# Fitting a nanobody to a bacterial carbonic anhydrase

The target is a bacterial carbonic anhydrase, or possibly one domain of it.

Target sequence: MQESERHDGFEDGHIAPAEMYAPPRRKLAVLTCMDARIDLDALFELKLGDAHVIRNAGGIATEDAIRSLAASQRLLETEEILVVQHTDCGVHRINPLEFAAQVGADTGETPDWDVPVTDSPATTLALTLEILRNSKAIPHRDRIRGSVLDLASGDLIDEDAVGS

The binder is a nanobody, numbered sequentially rather than by an antibody scheme.

Starting sequence: QVQLVESGGGLVQAGGSLRLSCAASGSIESIVMMGWYRQAPGKQRELVATIAEGGSILYADSVKGRFTISRDNAKNTVYLQMNSLKPEDTAVYYCRHFIEQDKKYLRYWGQGTQVTVSS

This is the structural model for those sequences.
Amino acid sequence: MQESERHDGFEDGHIAPAEMYAPPRRKLAVLTCMDARIDLDALFELKLGDAHVIRNAGGIATEDAIRSLAASQRLLETEEILVVQHTDCGVHRINPLEFAAQVGADTGETPDWDVPVTDSPATTLALTLEILRNSKAIPHRDRIRGSVLDLASGDLIDEDAVGS
Amino acid sequence: QVQLVESGGGLVQAGGSLRLSCAASGSIESIVMMGWYRQAPGKQRELVATIAEGGSILYADSVKGRFTISRDNAKNTVYLQMNSLKPEDTAVYYCRHFIEQDKKYLRYWGQGTQVTVSS
């Protein structure tokens, strides 16, 4: 004879990752910088299983980032993209061509790397959003939005979904 | 409220040139990125060129080497110099800006200006 299951064990009951439905619960993918100071849980209350998180140097729409976002939507049910740039990013001050040339001088092989990061987080956000919104590989481009995080204050400056 | 007004469109012979202007007016804190799009009849709107406030420029492959984007920040105006025009460049050209205002980022569009390139 089976008894009703109780909720008492849920105080310790984290769901094991393999038991979770693989597509993110919020149908969301986030593209942001690899900067270790960005805490997506604190900013957006993102918990395990809530969103895909894609991070790179500068939080930019590299070929790999676009491929990952396309797979996120086409294979794993996401419908919305959030781009998060931030202030006080050392990567924003690097000229990507000069960086690639310096690596080439050191190694004997100049890398052929993507999309330059500018010295303004607002400009980098604008360019990244533009690239994603024009990327045919990404089927849901009407729900792409972005923010700049001010690391000093913790404030977000959001793109307004209705501004145009 | 921000308004964008394009000018400089018209009819031009293949191989010719036109210069488009787009002036932004209203209460504007910062124009982060200025840009040009175009839409030919029966086609989707496509990016032509953008210029960011720091000077970074993107061009569509179809216009590289023929079109030049520039901006005059004192006048809040973006220009598109279009050289070596082809019939395939026939479209309505729109400016669009990415603007920071009141702790928000906003996108604004102009009304469009017709460019017609005859054979």

The site spans the target's helix from Ala122 to Asn134, strand residues Val148, Ile157 and Asp158, and the loop from Glu159 onward. Every structure and binding effect here is computed, not measured. Each trial mutates the best design so far and is compared with it.

## Trial 1

Problem: What does A52Y/K103R do to the interaction?

Solution: It is predicted to loosen it greatly. The binder's Ala52 (CDR2) and Lys103 (CDR3) only graze the target, and the variant has no reliable pose. Tyrosine may crowd the helix near target Thr123, but either mutation could be responsible.

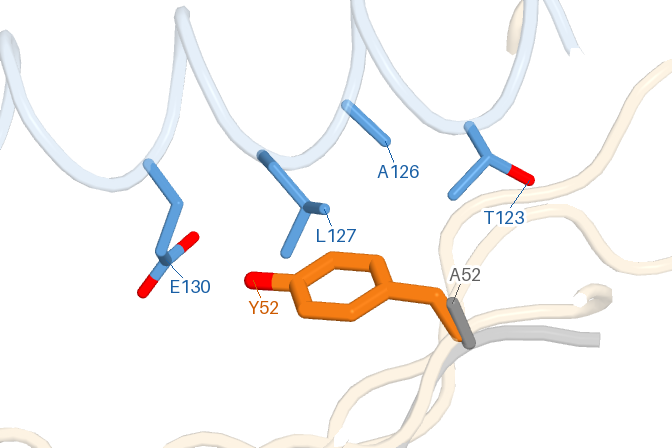
A52Y overlaid on the earlier pose near Thr123 and Leu127, with the old side chain gray, the new orange and target residues blue. Dashes in these pictures mark polar contacts in a single prediction; some don't hold up in repeat predictions, and the text doesn't count them.

## Trial 2

Problem: Does F98Y weaken or strengthen the association?

Solution: It weakens the modelled association. In CDR3, Phe98 rests against target Leu125, Ala126, Leu129 and Glu159. Tyrosine loses both leucines, suggesting that its hydroxyl suits this greasy patch poorly. New hydrogen bonds elsewhere do not compensate.

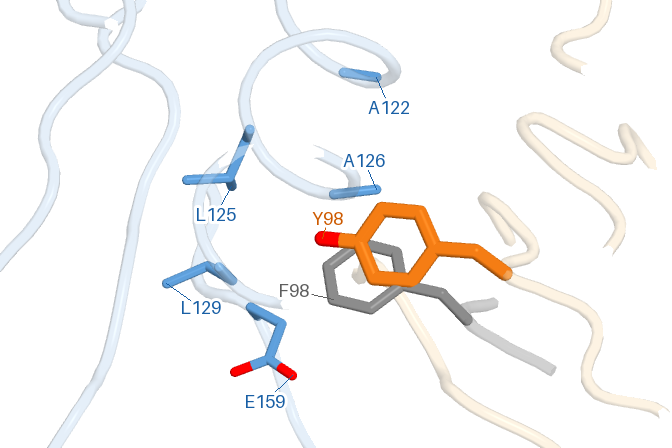
F98Y beside target Leu125, Ala126 and Leu129.

## Trial 3

Problem: Does M33L outperform the best design so far?

Solution: Yes, in predicted binding, and it is kept. Like methionine, this CDR1 leucine contacts target Ala126, Leu127 and Glu130. The binder's Leu47 gains a backbone hydrogen bond to target Asn134, and its Leu58 meets target Ile131. The less flexible leucine may seat the helix better.

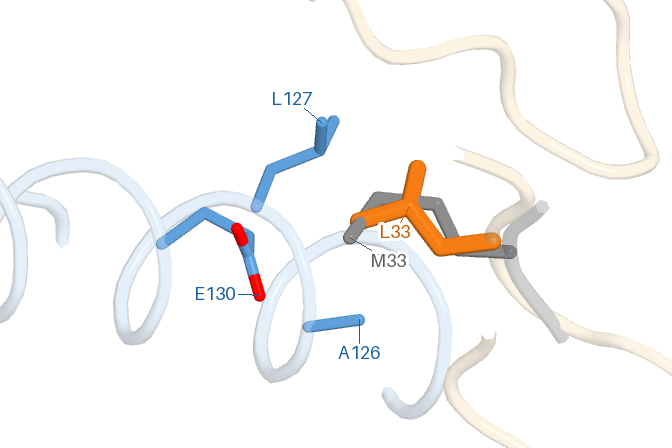
M33L beside target Ala126, Leu127 and Glu130.

## Trial 4

Problem: Is Y105M likely to strengthen binding?

Solution: No, the prediction is far weaker, with no dependable pose. In CDR3, Tyr105 nestles among target Ala122, Leu125, Val148, Ile157 and Glu159, while its backbone hydrogen-bonds to the backbones of Asp158 and Asp160. Slender, flexible methionine may brace this arrangement poorly.

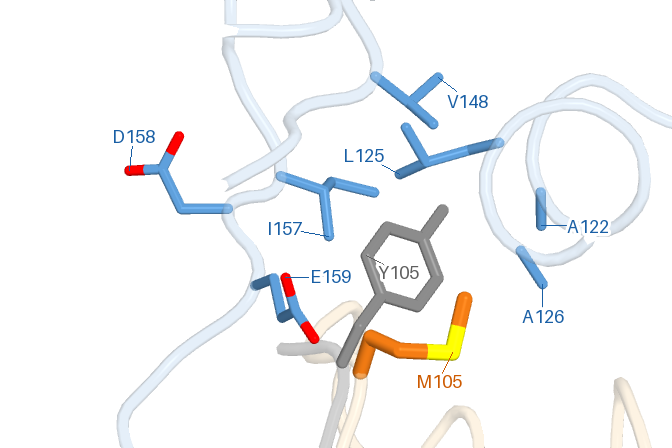
Y105M overlaid on the earlier pose near target Leu125, Val148 and Ile157.

## Trial 5

Problem: What does Y105F/L106K do to the interaction?

Solution: It tightens the computed interaction, and both mutations stay. Phe105 retains tyrosine's contacts, and shedding a hydroxyl plausibly suits the largely nonpolar pocket. Lys106 touches target Asp160 less than leucine does, though it brings a complementary charge. The binder's Thr50 now meets target Glu130. Neither mutation can be credited alone.

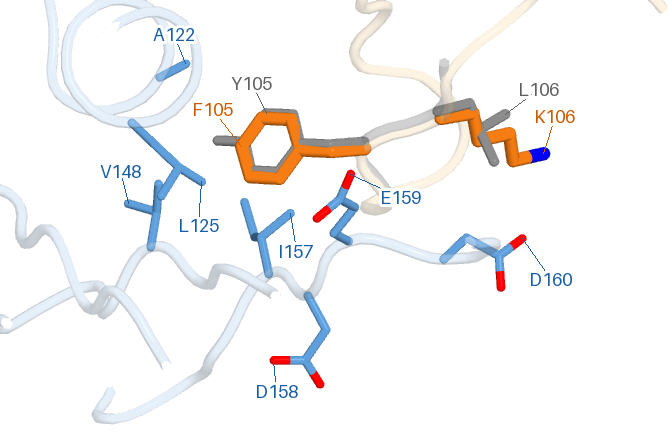
Y105F/L106K near target Leu125, Ile157 and Asp160.

## Trial 6

Problem: Does L58R/F105Y weaken or strengthen the association?

Solution: It weakens it sharply in the prediction. Tyr105 matches phenylalanine's contacts, and Arg58 in CDR2 leans more on target Ile131 than leucine does. However, binder Tyr37 loses a hydrogen bond to target Asn134, and Thr50 leaves target Glu130. Charge beside a hydrophobic residue may contribute, as may the restored hydroxyl.

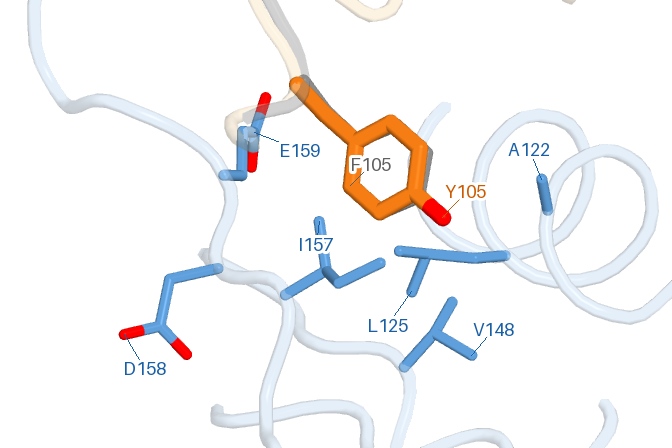
F105Y among target Leu125, Val148 and Ile157.

## Trial 7

Problem: Does L33I/A52L outperform the best design so far?

Solution: No, it is predicted to bind far worse and finds no convincing pose. Isoleucine branches nearer the backbone, which could disturb the fit against target Ala126 and Leu127. Alternatively, position 52, enlarged in both unsuccessful variants, may lack room.

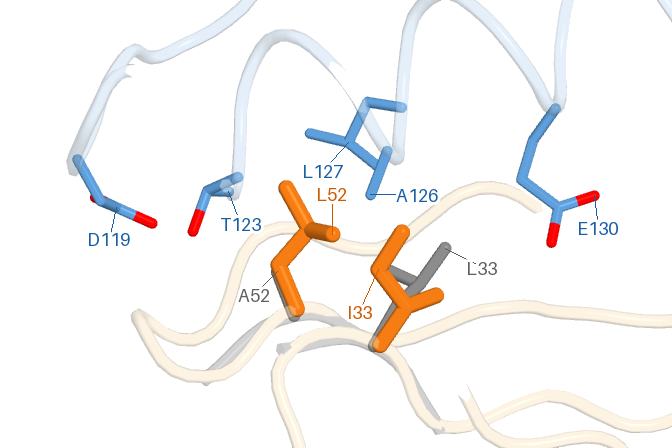
L33I/A52L overlaid on the earlier pose near target Thr123, Ala126 and Leu127.

## Trial 8

Problem: Is F98A/F105G likely to strengthen binding?

Solution: No, much weaker binding is expected, and the pose is uncertain. The mutations remove two rings that cover the target from Ala122 and Leu129 across to Ile157. Losing so much nonpolar surface probably undermines CDR3's grip.

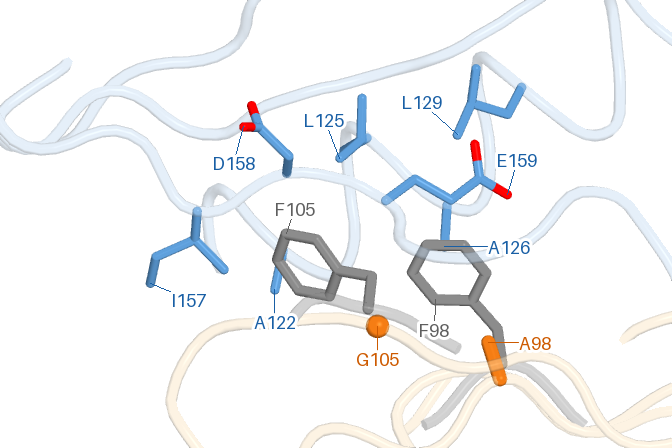
F98A/F105G overlaid on the earlier pose near target Leu125, Leu129 and Ile157.

## Trial 9

Problem: What does S56I/K104R do to the interaction?

Solution: It is predicted to tighten it, and both mutations are carried forward. Ser56 (CDR2) and Lys104 (CDR3) only brush the target. Ile56 now lies against target Leu127, a hydrophobic match, and Arg104 forms a salt bridge with target Asp160. Thr50 also gains a hydrogen bond to target Glu130. Either mutation, or both, may explain the gain.

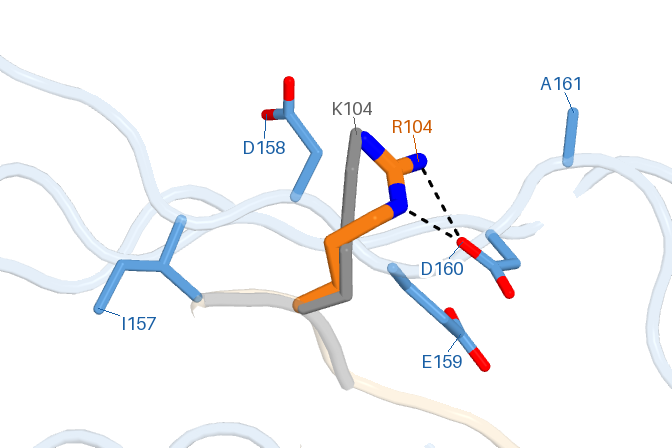
K104R beside target Asp158 and Asp160.

## Trial 10

Problem: Does R104K/F105V weaken or strengthen the association?

Solution: The modelled association is far weaker, without a trustworthy pose. Earlier designs accommodate Lys104, so suspicion falls on valine, which may be too short to reach target Leu125 and Val148. This pair cannot prove that.

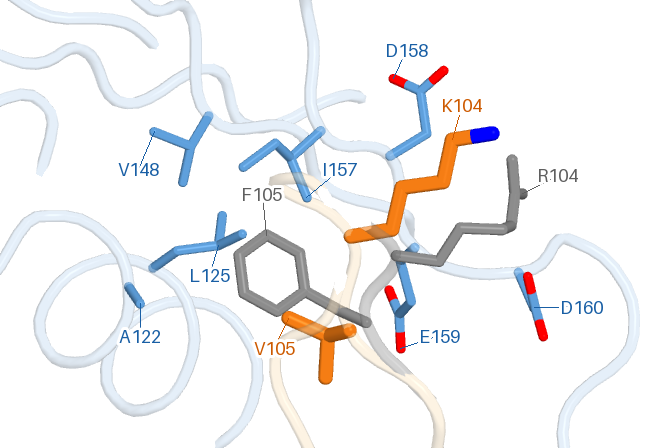
R104K/F105V overlaid on the earlier pose near target Leu125, Val148 and Asp160.

## Trial 11

Problem: Does L33F/T50S outperform the best design so far?

Solution: No, its predicted binding falls far short. Phe33 loses target Leu127, and Ser50 gives up threonine's hydrogen bond and packing with target Glu130. Binder Tyr37 and Leu58 also lose helix contacts. A bulky ring beside a trimmed neighbour may unseat the helix.

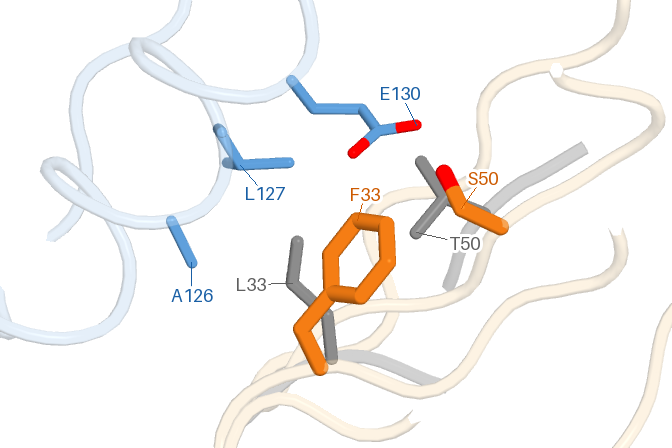
L33F/T50S beside target Leu127 and Glu130.

## Trial 12

Problem: Is L58G/K106G likely to strengthen binding?

Solution: No, it probably weakens it greatly, and no firm pose emerges. Glycines cannot replace Leu58's contact with target Leu127 and Ile131, or Lys106's with Asp160. They may also make the binder's backbone too flexible.

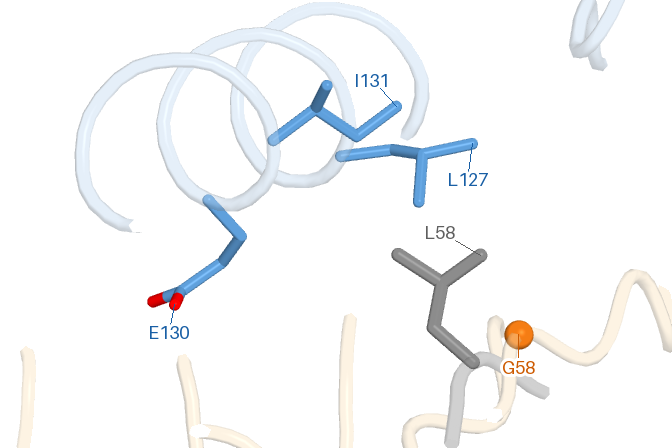
L58G near target Leu127 and Ile131.

## Trial 13

Problem: What does R104H do to the interaction?

Solution: Nothing notable; the computed interaction holds, and Arg104 stays. Histidine still touches target Asp160 without a salt bridge, while binder Ile56 picks up target Pro116. The bridge therefore appears dispensable.

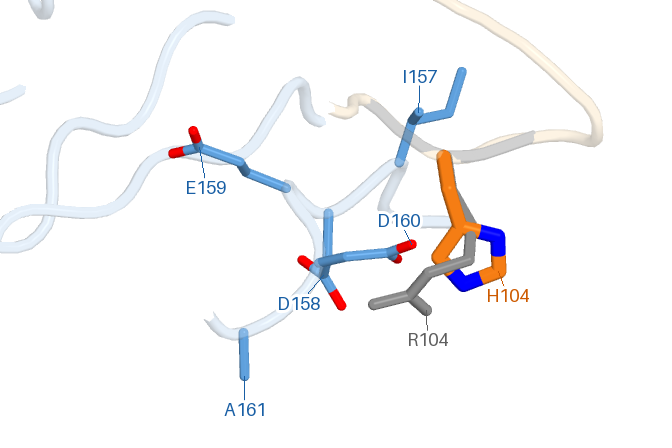
R104H beside target Asp160 and Ala161.

## Trial 14

Problem: Does L33A/E100N weaken or strengthen the association?

Solution: It is expected to weaken it severely, leaving the pose unresolved. Alanine probably opens a gap over target Ala126, Leu127 and Glu130. Glu100 in CDR3 only skims the target, although its replacement could still affect loop shape.

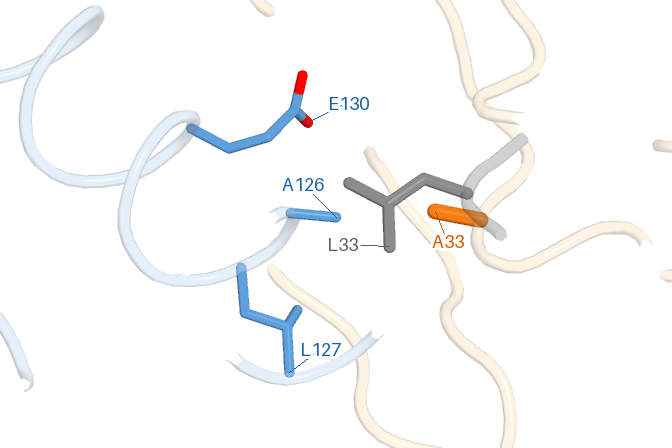
L33A facing target Ala126, Leu127 and Glu130.

## Trial 15

Problem: Does L58F/R107K outperform the best design so far?

Solution: No, it does far worse in the prediction and lacks a credible pose. In CDR3, Arg107 forms a salt bridge with target Glu159 and lies against Arg133 despite their like charges. Lysine may not reproduce that geometry, or Phe58 may crowd target Leu127 and Ile131.

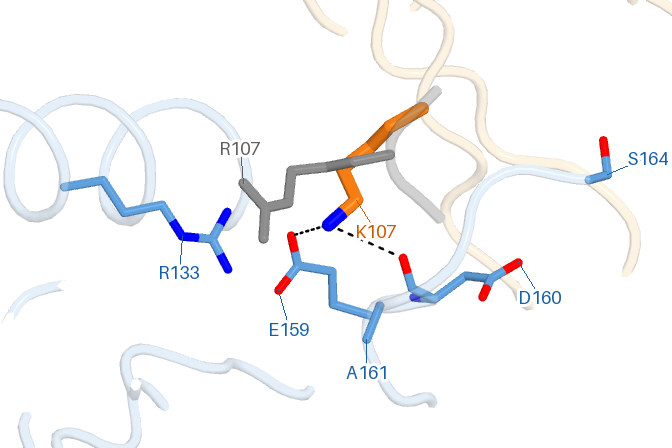
R107K near target Arg133 and Glu159.

## Trial 16

Problem: Is R96K/F105L likely to strengthen binding?

Solution: No, it is probably neutral and is not adopted. Lys96 preserves arginine's salt bridge to target Glu130 but approaches the positive Arg133. Leu105 keeps the backbone hydrogen bonds and touches target Leu125 and Glu159, losing Ala122, Val148 and Ile157. Thr50 loses its hold, while new contacts from binder Ile56, Phe98 and Glu100 may compensate. The contacts do not explain why leucine is tolerated when methionine is not.

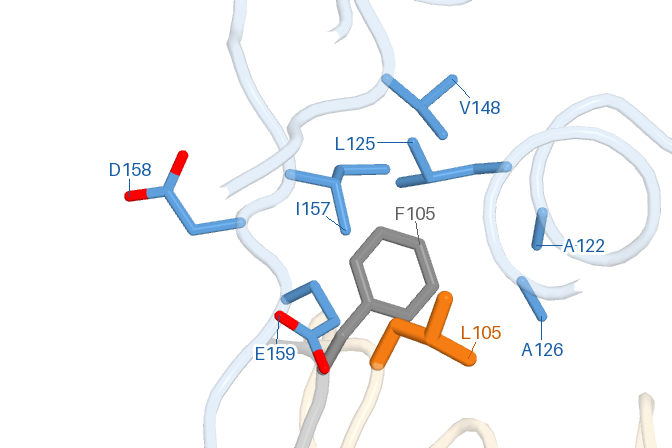
F105L among target Leu125, Val148 and Ile157.

## What this target wants

The best design comes from trial 9 and carries M33L/S56I/K104R/Y105F/L106K. It has a confidently modelled interface and is predicted to bind far better than the start.

Final sequence: QVQLVESGGGLVQAGGSLRLSCAASGSIESIVLMGWYRQAPGKQRELVATIAEGGIILYADSVKGRFTISRDNAKNTVYLQMNSLKPEDTAVYYCRHFIEQDKRFKRYWGQGTQVTVSS

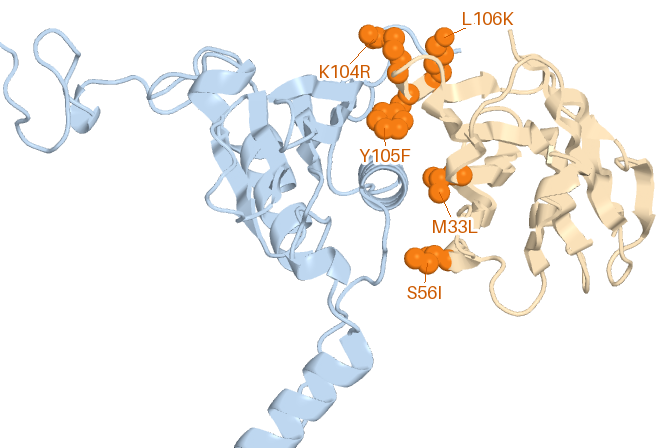
The final complex, with the target pale blue, the binder pale orange and the mutated side chains as orange spheres.

Along the target helix, the predictions favor aliphatic binder side chains: Leu33, Ile56 and Leu58 around target Leu127 and Ile131. They favor polar partners for target Glu130, with Tyr37 and Thr50 making hydrogen bonds and position 96 supplying a positive charge.

In CDR3, they favor phenylalanine at 98 and 105, with the backbone of 105 paired to target Asp158 and Asp160. Leucine at 105 is tolerated alongside Lys96. Arg104, Lys106 and Arg107 complement the target's acidic loop, though histidine serves about as well at 104.

The clearest mutations to avoid are F98Y and Y105M, each tested alone. Paired mutations also caution against enlarging Ala52, replacing Leu33 or Leu58, and putting small side chains at 98 or 105.